# Fitting an antibody Fv to a firefly CBM39 domain-containing protein

This site on the CBM39 domain-containing protein of Photinus pyralis mixes acidic and basic side chains with small hydrophobic patches across loops and strands. A binder must cover those patches while finding partners for the polar groups it buries. All structures and binding outcomes here are computed, not measured.

Target sequence: MVRFKLAFLFIALLLLGGRRCCELKVSAFRAYQNNFVVFEITYEGSPRSIAIRLGVDQPVLNIENVNRIESSRNKVSRHGVNLQPLHLRVGDKIYYKLFMETQDGRGNCETATESFQIQEIKILNRN

Starting Fv: VH: EVQLLESGGGLVRPGGSLRLSCAASEFPIEDSALVWVRQAPGKGLEWVSAISRRRKYIYYADSVKSRFTISRDNSKNTLYLQMNSLRAEDTAVYYCARLDLDDGVLSMLWGRGTLVTVSS VL: QSVLTQPPSVSAAPGQKVAVSCSGSSSNTGGPYISWYQQLPGTAPKLLIYDSIKRASGIPDRFSGSKSGTSATLGITGLQTGDEADYYCGTQGGNRTGNVFGGGTRLTVL

Predicted starting complex, target first:
């Protein structure tokens, strides 16, 4: 019993160290022809803020967007980011990292850098 | 060996032009994000210019905008920095570097630098 | 326009540890978001730390990064004479004003 508890503690420490204790992920992404993008980020708990940093077609994450979180039942943060003056194209690679700030500052985390290629640029539908 | 090698530095008069080359060995330059960084003698580092994968997004420091042009030639596997209207404050060692994200880990590959001296 | 401030020099004996500070950067994502570079005498710079706290590929774990408030810190433990170099912090494009470097810190190993 004691040996299993010790092993569990070591595994938990390794997982925390390696993952940075993040439950954040992008659940949806949309890009538009006016160079506006929307990330939907799912999260757990009641954080103070959810943020994204991103880079377009290069790995430097030089664009940031932060939402302060008020009480929300569905645990999704929607981040609209204006990428002008960049001109987005299908095949552009988006590099990004997600951040969560907790109310007490003890559960703050950031994800590893991830990337994907834009598959579609949506047309703006006005009126 | 995977490496970058700069060339084309030298002595030039103010107002003159110079083209720096950065030749890549053993990796294709077309898929790379690339930068130029310079260092004046006895001074610190300064970002000069950057070019994204596939040449679409280009950045210049304010001090070099309109005078310097970054480009690459994939058939020669070479990055270029065309420098026009050179000034004394452009005197520096110029480094090229590659930014790469491999399995979530950022790496940089640097060249050895080439000296540009702008003097009358 | 970000200005990154570093002490001009630090020193420590072989086997000891040292910290190099970098202040003046902030971001909306919880503190400084910067890289650390080592430049040995007569050589090109080398990336040590990115994202303030992550080691670059091939960098030994005696080099570490941390952040607090508007400051980032490079820590070096088990100092070796080969660590004698200039150390630069630099932004990773925090806001859209472009990249900058700090003024550099000369580490002397006595």
């Amino acid at each position: 019993m004691v040996r299993f508890k010790l092993a569990f503690l070591f595994i938990a420490l390794l997982l925390l160290g390696g993952r940075r204790c993040c439950e954040l992920k992008v659940s949806a992404f949309r890009a538009y022809q006016n160079n506006f993008v929307v990330f939907e980020i799912t999260y757990e708990g009641s954080p103070r803020s959810i943020a994204i940093r991103l880079g377009v077609d290069q790995p430097v994450l030089n664009i940031e967007n932060v939402n302060r979180i008020e009480s929300s039942r569905n645990k999704v943060s929607r981040h609209g980011v204006n990428l002008q003056p960049l001109h987005l194209r299908v095949g552009d690679k988006i590099y990004y990292k997600l951040f969560m700030e907790t109310q007490d500052g003890r559960g703050n985390c950031e994800t590893a850098t991830e990337s994907f290629q834009i598959q579609e640029i949506k047309i703006l539908n006005r009126n | 060996e995977v490496q970058l090698l700069e060339s084309g530095g030298g002595l030039v008069r103010p107002g003159g032009s110079l083209r720096l080359s950065c030749a890549a060995s053993e990796f294709p330059i077309e898929d790379s994000a690339l930068v130029w960084v310079r260092q004046a003698p006895g001074k610190g580092l300064e970002w000069v210019s950057a070019i994204s994968r596939r040449r679409k997004y280009i950045y210049y420091a304010d001090s070099v905008k309109s005078r310097f042009t970054i480009s690459r030639d994939n058939s020669k596997n070479t990055l270029y920095l065309q420098m026009n209207s050179l000034r004394a404050e452009d005197t520096a060692v110029y480094y090229c570097a590659r930014l790469d994200l491999d399995d979530g880990v950022l790496s940089m590959l640097w060249g050895r630098g080439t000296l540009v001296t702008v003097s009358s | 326009q970000s200005v990154l401030t570093q002490p001009p020099s630090v020193s420590a004996a072989p086997g000891q540890k040292v910290a190099v500070s970098c202040s003046g950067s902030s971001s909306n994502t919880g503190g400084p978001y910067i890289s650390w570079y080592q430049q040995l005498p007569g050589t090109a710079p080398k990336l040590l730390i990115y994202d303030s706290i992550k080691r670059a590929s091939g960098i030994p774990d005696r080099f570490s990064g941390s952040k607090s408030g508007t400051s980032a810190t490079l820590g070096i433990t088990g100092l070796q004479t080969g660590d004698e170099a200039d150390y630069y912090c630099g932004t990773q494009g925090g806001n859209r004003t472009g990249n900058v470097f700090g003024g550099g810190t000369r580490l002397t190993v006595l």

Numbering is sequential along each chain. Binder residues are marked heavy-chain or light-chain, and unmarked residues are the target's. Each mutant is built from and compared with the template, the best design so far.

## Light-chain G94D

Light-chain Gly94, in CDR-L3, only grazes Asn62. The aspartate mutant is predicted to bind more tightly and becomes the template. The new side chain rests against Asn62, plausibly giving that amide a polar partner, and light-chain Asp51 gains a salt bridge to target Arg53.

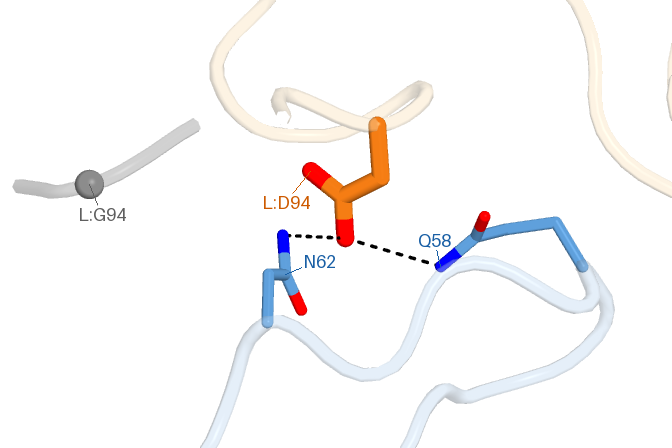
Light-chain G94D, with the old residue gray, the new one orange, and target Gln58 and Asn62 blue. Throughout, dashed lines are the polar contacts of just the one model drawn; the text follows the consensus of the predictions, so the two can differ.

## Heavy-chain R53Y/L106I

Heavy-chain Arg53, in CDR-H2, touches Lys93 and holds Asp57 through a salt bridge and a backbone hydrogen bond. Heavy-chain Leu106 lies against Pro59. The pair is predicted to be very harmful. No reliable pose emerges, so contacts cannot explain the loss.

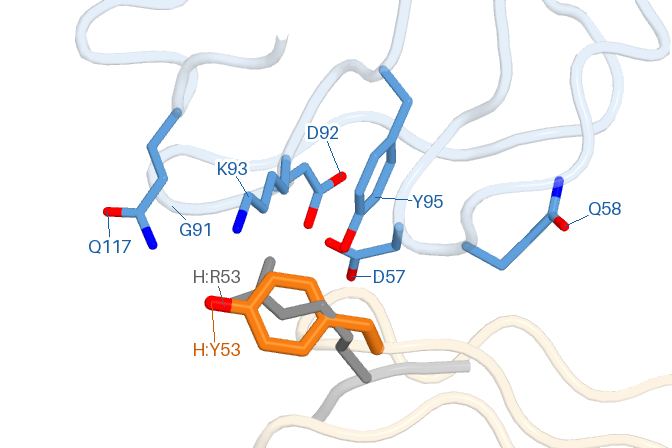
Heavy-chain R53Y, overlaid on the template's pose near Asp57 and Lys93.

## Light-chain G31F/K54Y/Q92S

Light-chain Gly31 has no stable contact, light-chain Lys54 pairs with Glu110, and light-chain Gln92 brushes target Arg53, Val60 and Asn62. Tighter binding is predicted, and all three substitutions enter the template. In a shifted pose, light-chain Tyr54 meets Ala112, while the other two make no lasting contact. The ring's packing may help, but its effect is not isolated.

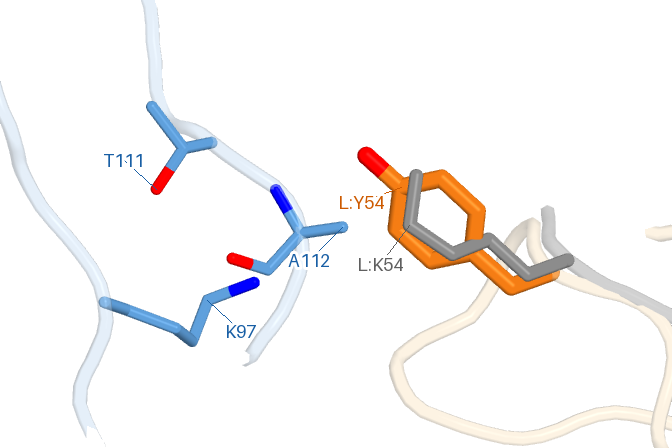
Light-chain K54Y near Lys97, Thr111 and Ala112.

## Heavy-chain R53Y

Tyrosine alone now replaces the arginine that contacts Asp57 and Lys93. This mutant is predicted to bind much more weakly. The tyrosine keeps both neighbors and the backbone hydrogen bond, but the salt bridge goes, the pose moves, and heavy-chain Arg54 loses its bond to the Val90 backbone. A rigid ring may disturb how CDR-H2 sits.

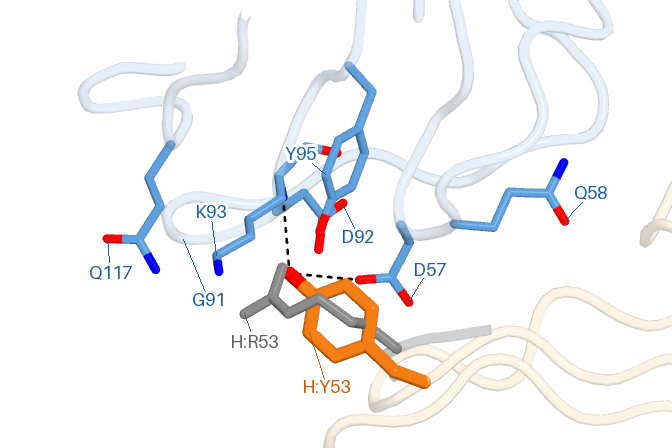
Heavy-chain R53Y beside Asp57, Lys93 and Tyr95.

## Heavy-chain L101F

Heavy-chain Leu101, in CDR-H3, nestles against Tyr95, Thr113 and Glu114, and its backbone bonds to Lys93. Phenylalanine is predicted to be strongly harmful. The complex cannot be placed with confidence, so crowding by the larger side chain is only a guess.

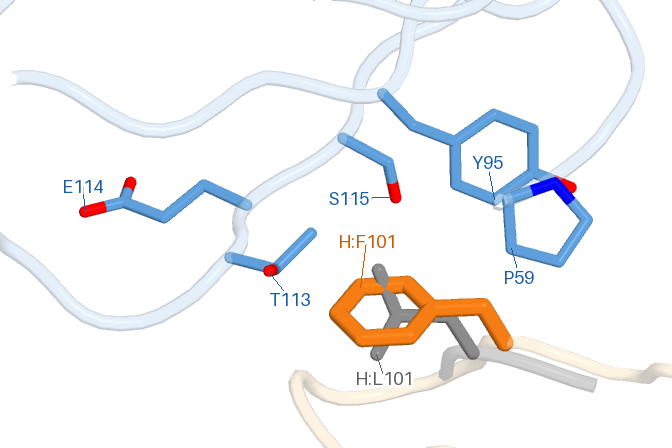
Heavy-chain L101F near Tyr95, Thr113 and Glu114.

## Heavy-chain R53Y/Y57R

Heavy-chain Arg53 pairs with Asp57, while heavy-chain Tyr57 contacts Gln58 and Leu86 and hydrogen-bonds to Asn62. Replacing both gives far weaker predicted binding, with no dependable pose. Heavy-chain R53Y could account for this by itself, leaving the other substitution's effect unknown.

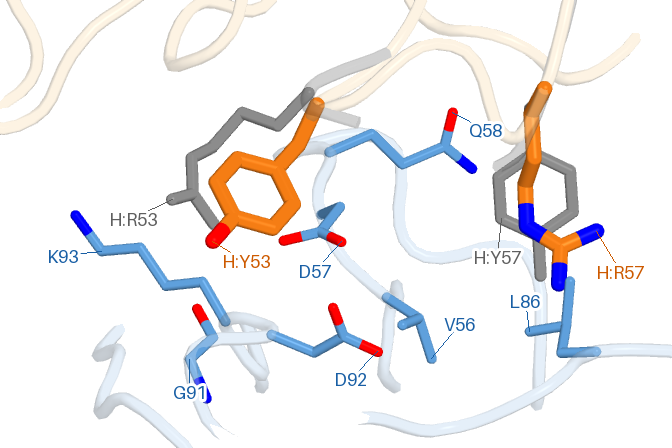
Heavy-chain R53Y/Y57R, overlaid on the template's pose near Asp57, Gln58 and Leu86.

## Heavy-chain K56I and light-chain R96V

Heavy-chain Lys56 forms salt bridges with Asp57 and Asp92, though it lies near Arg89. Light-chain Arg96 sits close to another positive charge, target Arg53. The mutant is predicted to bind far more weakly. The isoleucine merely skims His87 and Asp92, the valine has no steady partner, and heavy-chain Arg54 also loses its bridge to Asp92. The lost charge pairs probably outweigh any relief from repulsion.

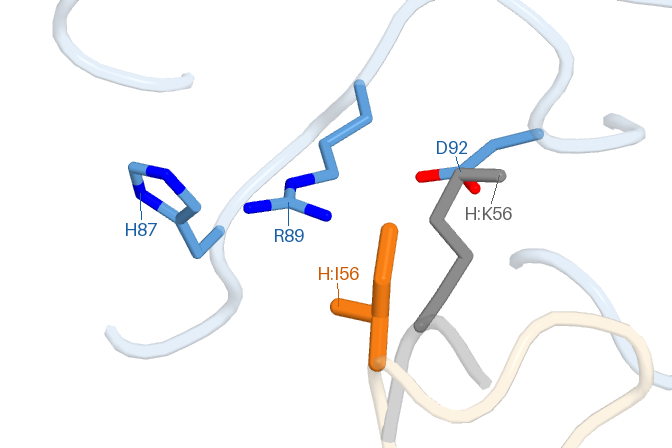
Heavy-chain K56I beside His87, Arg89 and Asp92.

## Heavy-chain S52K and light-chain D51E

Heavy-chain Ser52 lightly touches Asp57 and Gln58, and light-chain Asp51 bonds to Lys97 and Thr113. Lengthening both is predicted to be harmful. The lysine reaches the Val56 backbone, and the glutamate keeps the Lys97 salt bridge but loses the Thr113 hydrogen bond. The extra length may displace the loops, since the pose changes and heavy-chain Arg54 releases Val90.

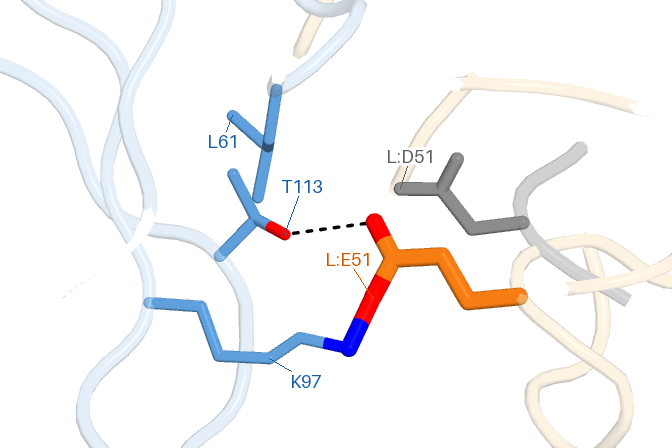
Light-chain D51E near Leu61, Lys97 and Thr113.

## Heavy-chain R53F and light-chain N95T

Heavy-chain Arg53 contacts Asp57 and Lys93, and light-chain Asn95 rests on Val60 and Asn62. The prediction is weaker binding. The phenylalanine lies against Asp57, Gln58, Pro59 and Tyr95, and the threonine hydrogen-bonds to Gln58. Heavy-chain Lys56 loses its Asp57 salt bridge as the pose moves. The contacts give no clear explanation, though the ring may cover polar groups without satisfying them.

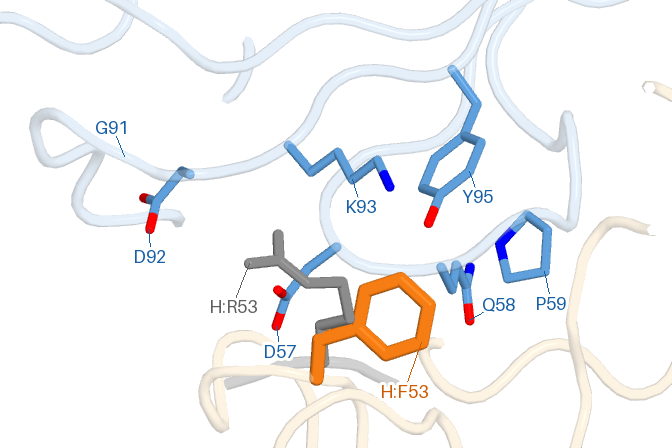
Heavy-chain R53F among Asp57, Gln58, Pro59 and Tyr95.

## Heavy-chain R54Y/Y57E

Heavy-chain Arg54 pairs with Asp92 and hydrogen-bonds to the Val90 and Gly91 backbone. Heavy-chain Tyr57 contacts Gln58, Asn62 and Leu86. Together the substitutions are predicted to be very harmful. There is no trustworthy pose, but making CDR-H2 less positive near two target aspartates is a plausible cause.

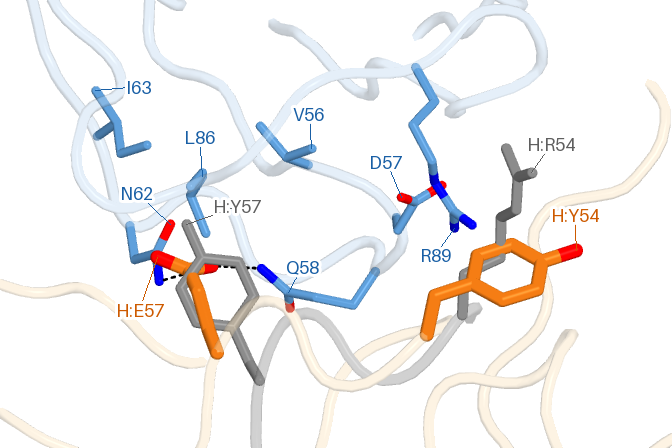
Heavy-chain R54Y/Y57E near Asp57, Asn62, Leu86 and Arg89.

## Heavy-chain R54K and light-chain Y54L

Heavy-chain Arg54 holds the loop from Val90 to Asp92, and light-chain Tyr54 touches Ala112. This mutant is predicted to bind more weakly. In an altered pose, the lysine only bonds to Asp57 through its backbone, and the leucine just reaches Lys97 and Glu110. Charge alone may not replace arginine's several hydrogen-bond donors, although losing the tyrosine could also matter.

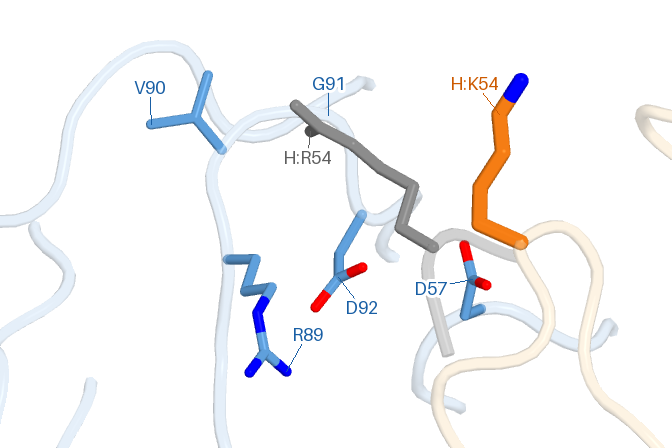
Heavy-chain R54K beside Asp57, Val90, Gly91 and Asp92.

## Heavy-chain A33R/R54Y/G104A

Heavy-chain Ala33 grazes Pro59, heavy-chain Gly104 grazes Thr113, and heavy-chain Arg54 engages the Asp92 loop. Much weaker binding is predicted for the triple substitution. With the pose uncertain, the loss of arginine's bonds cannot be separated from added bulk elsewhere.

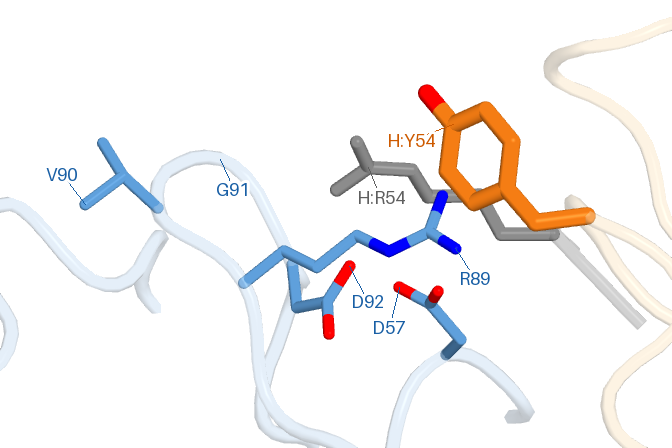
Heavy-chain R54Y near Val90, Gly91 and Asp92.

## Heavy-chain R53Q and light-chain N95L

Heavy-chain Arg53 bridges to Asp57 and touches Lys93, while light-chain Asn95 contacts Val60 and Asn62. The mutant is predicted to bind much more tightly and becomes the template. The glutamine hydrogen-bonds to Tyr95 and the Gln58 backbone, and the leucine's backbone bonds to Gln58. As the pose shifts, Asp57 exchanges salt bridges for hydrogen bonds from heavy-chain Ser52 and the CDR-H2 backbone. A flexible amide probably suits this polar spot better than a ring, but neither substitution is tested alone.

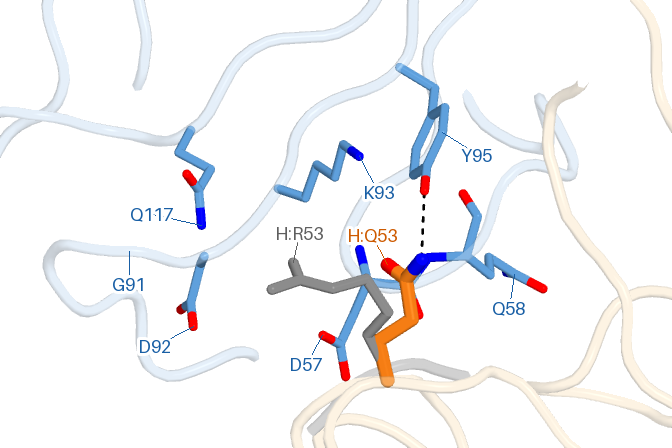
Heavy-chain R53Q among Asp57, Gln58 and Tyr95.

## Heavy-chain K56D and light-chain G30R

Heavy-chain Lys56 now pairs with Asp92 and hydrogen-bonds to Asp57 and the His87 backbone. Light-chain Gly30 has no stable contact. The combination is predicted to be harmful. The arginine gains a salt bridge to Glu64, but the aspartate scarcely reaches Asp57, and heavy-chain Arg54 loses its bonds to Val90 and Gly91. Reversing a charge beside two target aspartates likely costs more than the new bridge returns.

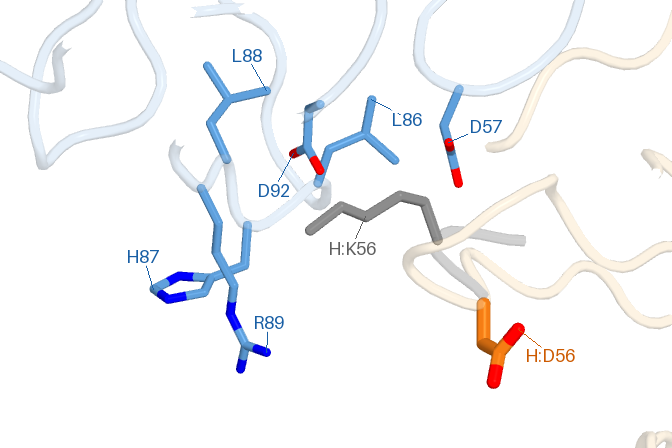
Heavy-chain K56D near Asp57, His87 and Asp92.

## The final design and what the target wants

The best design carries heavy-chain R53Q and light-chain G31F/K54Y/Q92S/G94D/N95L. It is predicted to bind much more tightly than the start, with a confidently modelled interface.

Final Fv: VH: EVQLLESGGGLVRPGGSLRLSCAASEFPIEDSALVWVRQAPGKGLEWVSAISQRRKYIYYADSVKSRFTISRDNSKNTLYLQMNSLRAEDTAVYYCARLDLDDGVLSMLWGRGTLVTVSS VL: QSVLTQPPSVSAAPGQKVAVSCSGSSSNTGFPYISWYQQLPGTAPKLLIYDSIYRASGIPDRFSGSKSGTSATLGITGLQTGDEADYYCGTSGDLRTGNVFGGGTRLTVL

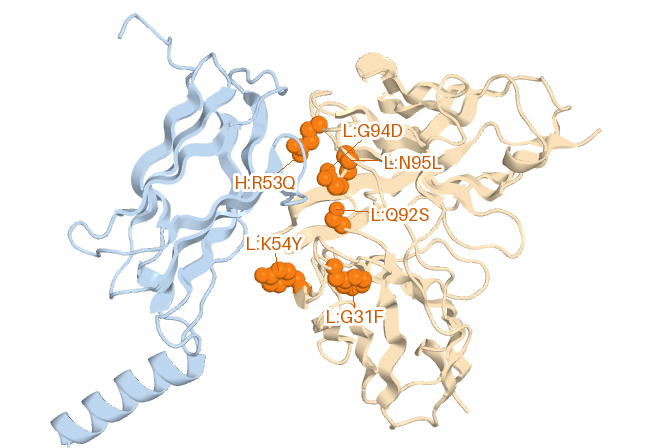
The final complex, with the target pale blue, the binder pale orange and the substituted side chains as orange spheres.

The predictions favor a CDR-H2 that surrounds Asp57 with hydrogen bonds. It uses a small hydroxyl at heavy-chain Ser52 and an amide at heavy-chain Gln53, while the positive heavy-chain Arg54 and Lys56 engage Asp92 and nearby backbone. Heavy-chain Tyr57 covers Gln58 and Leu86, and heavy-chain leucines 99, 101 and 106 give Pro59 an aliphatic surface.

Light-chain Asp51 offers an acid to target Arg53, light-chain Asp94 accepts hydrogen bonds from Gln58 and Asn62, and light-chain Tyr54 lays its ring against Lys97 and Glu110. Light-chain Leu95 meets Gln58 through its backbone.

The predictions argue against aromatic rings at heavy-chain positions 53 and 101. On evidence from combined substitutions only, they also discourage enlarging heavy-chain Ser52 or replacing heavy-chain Arg54 or Lys56.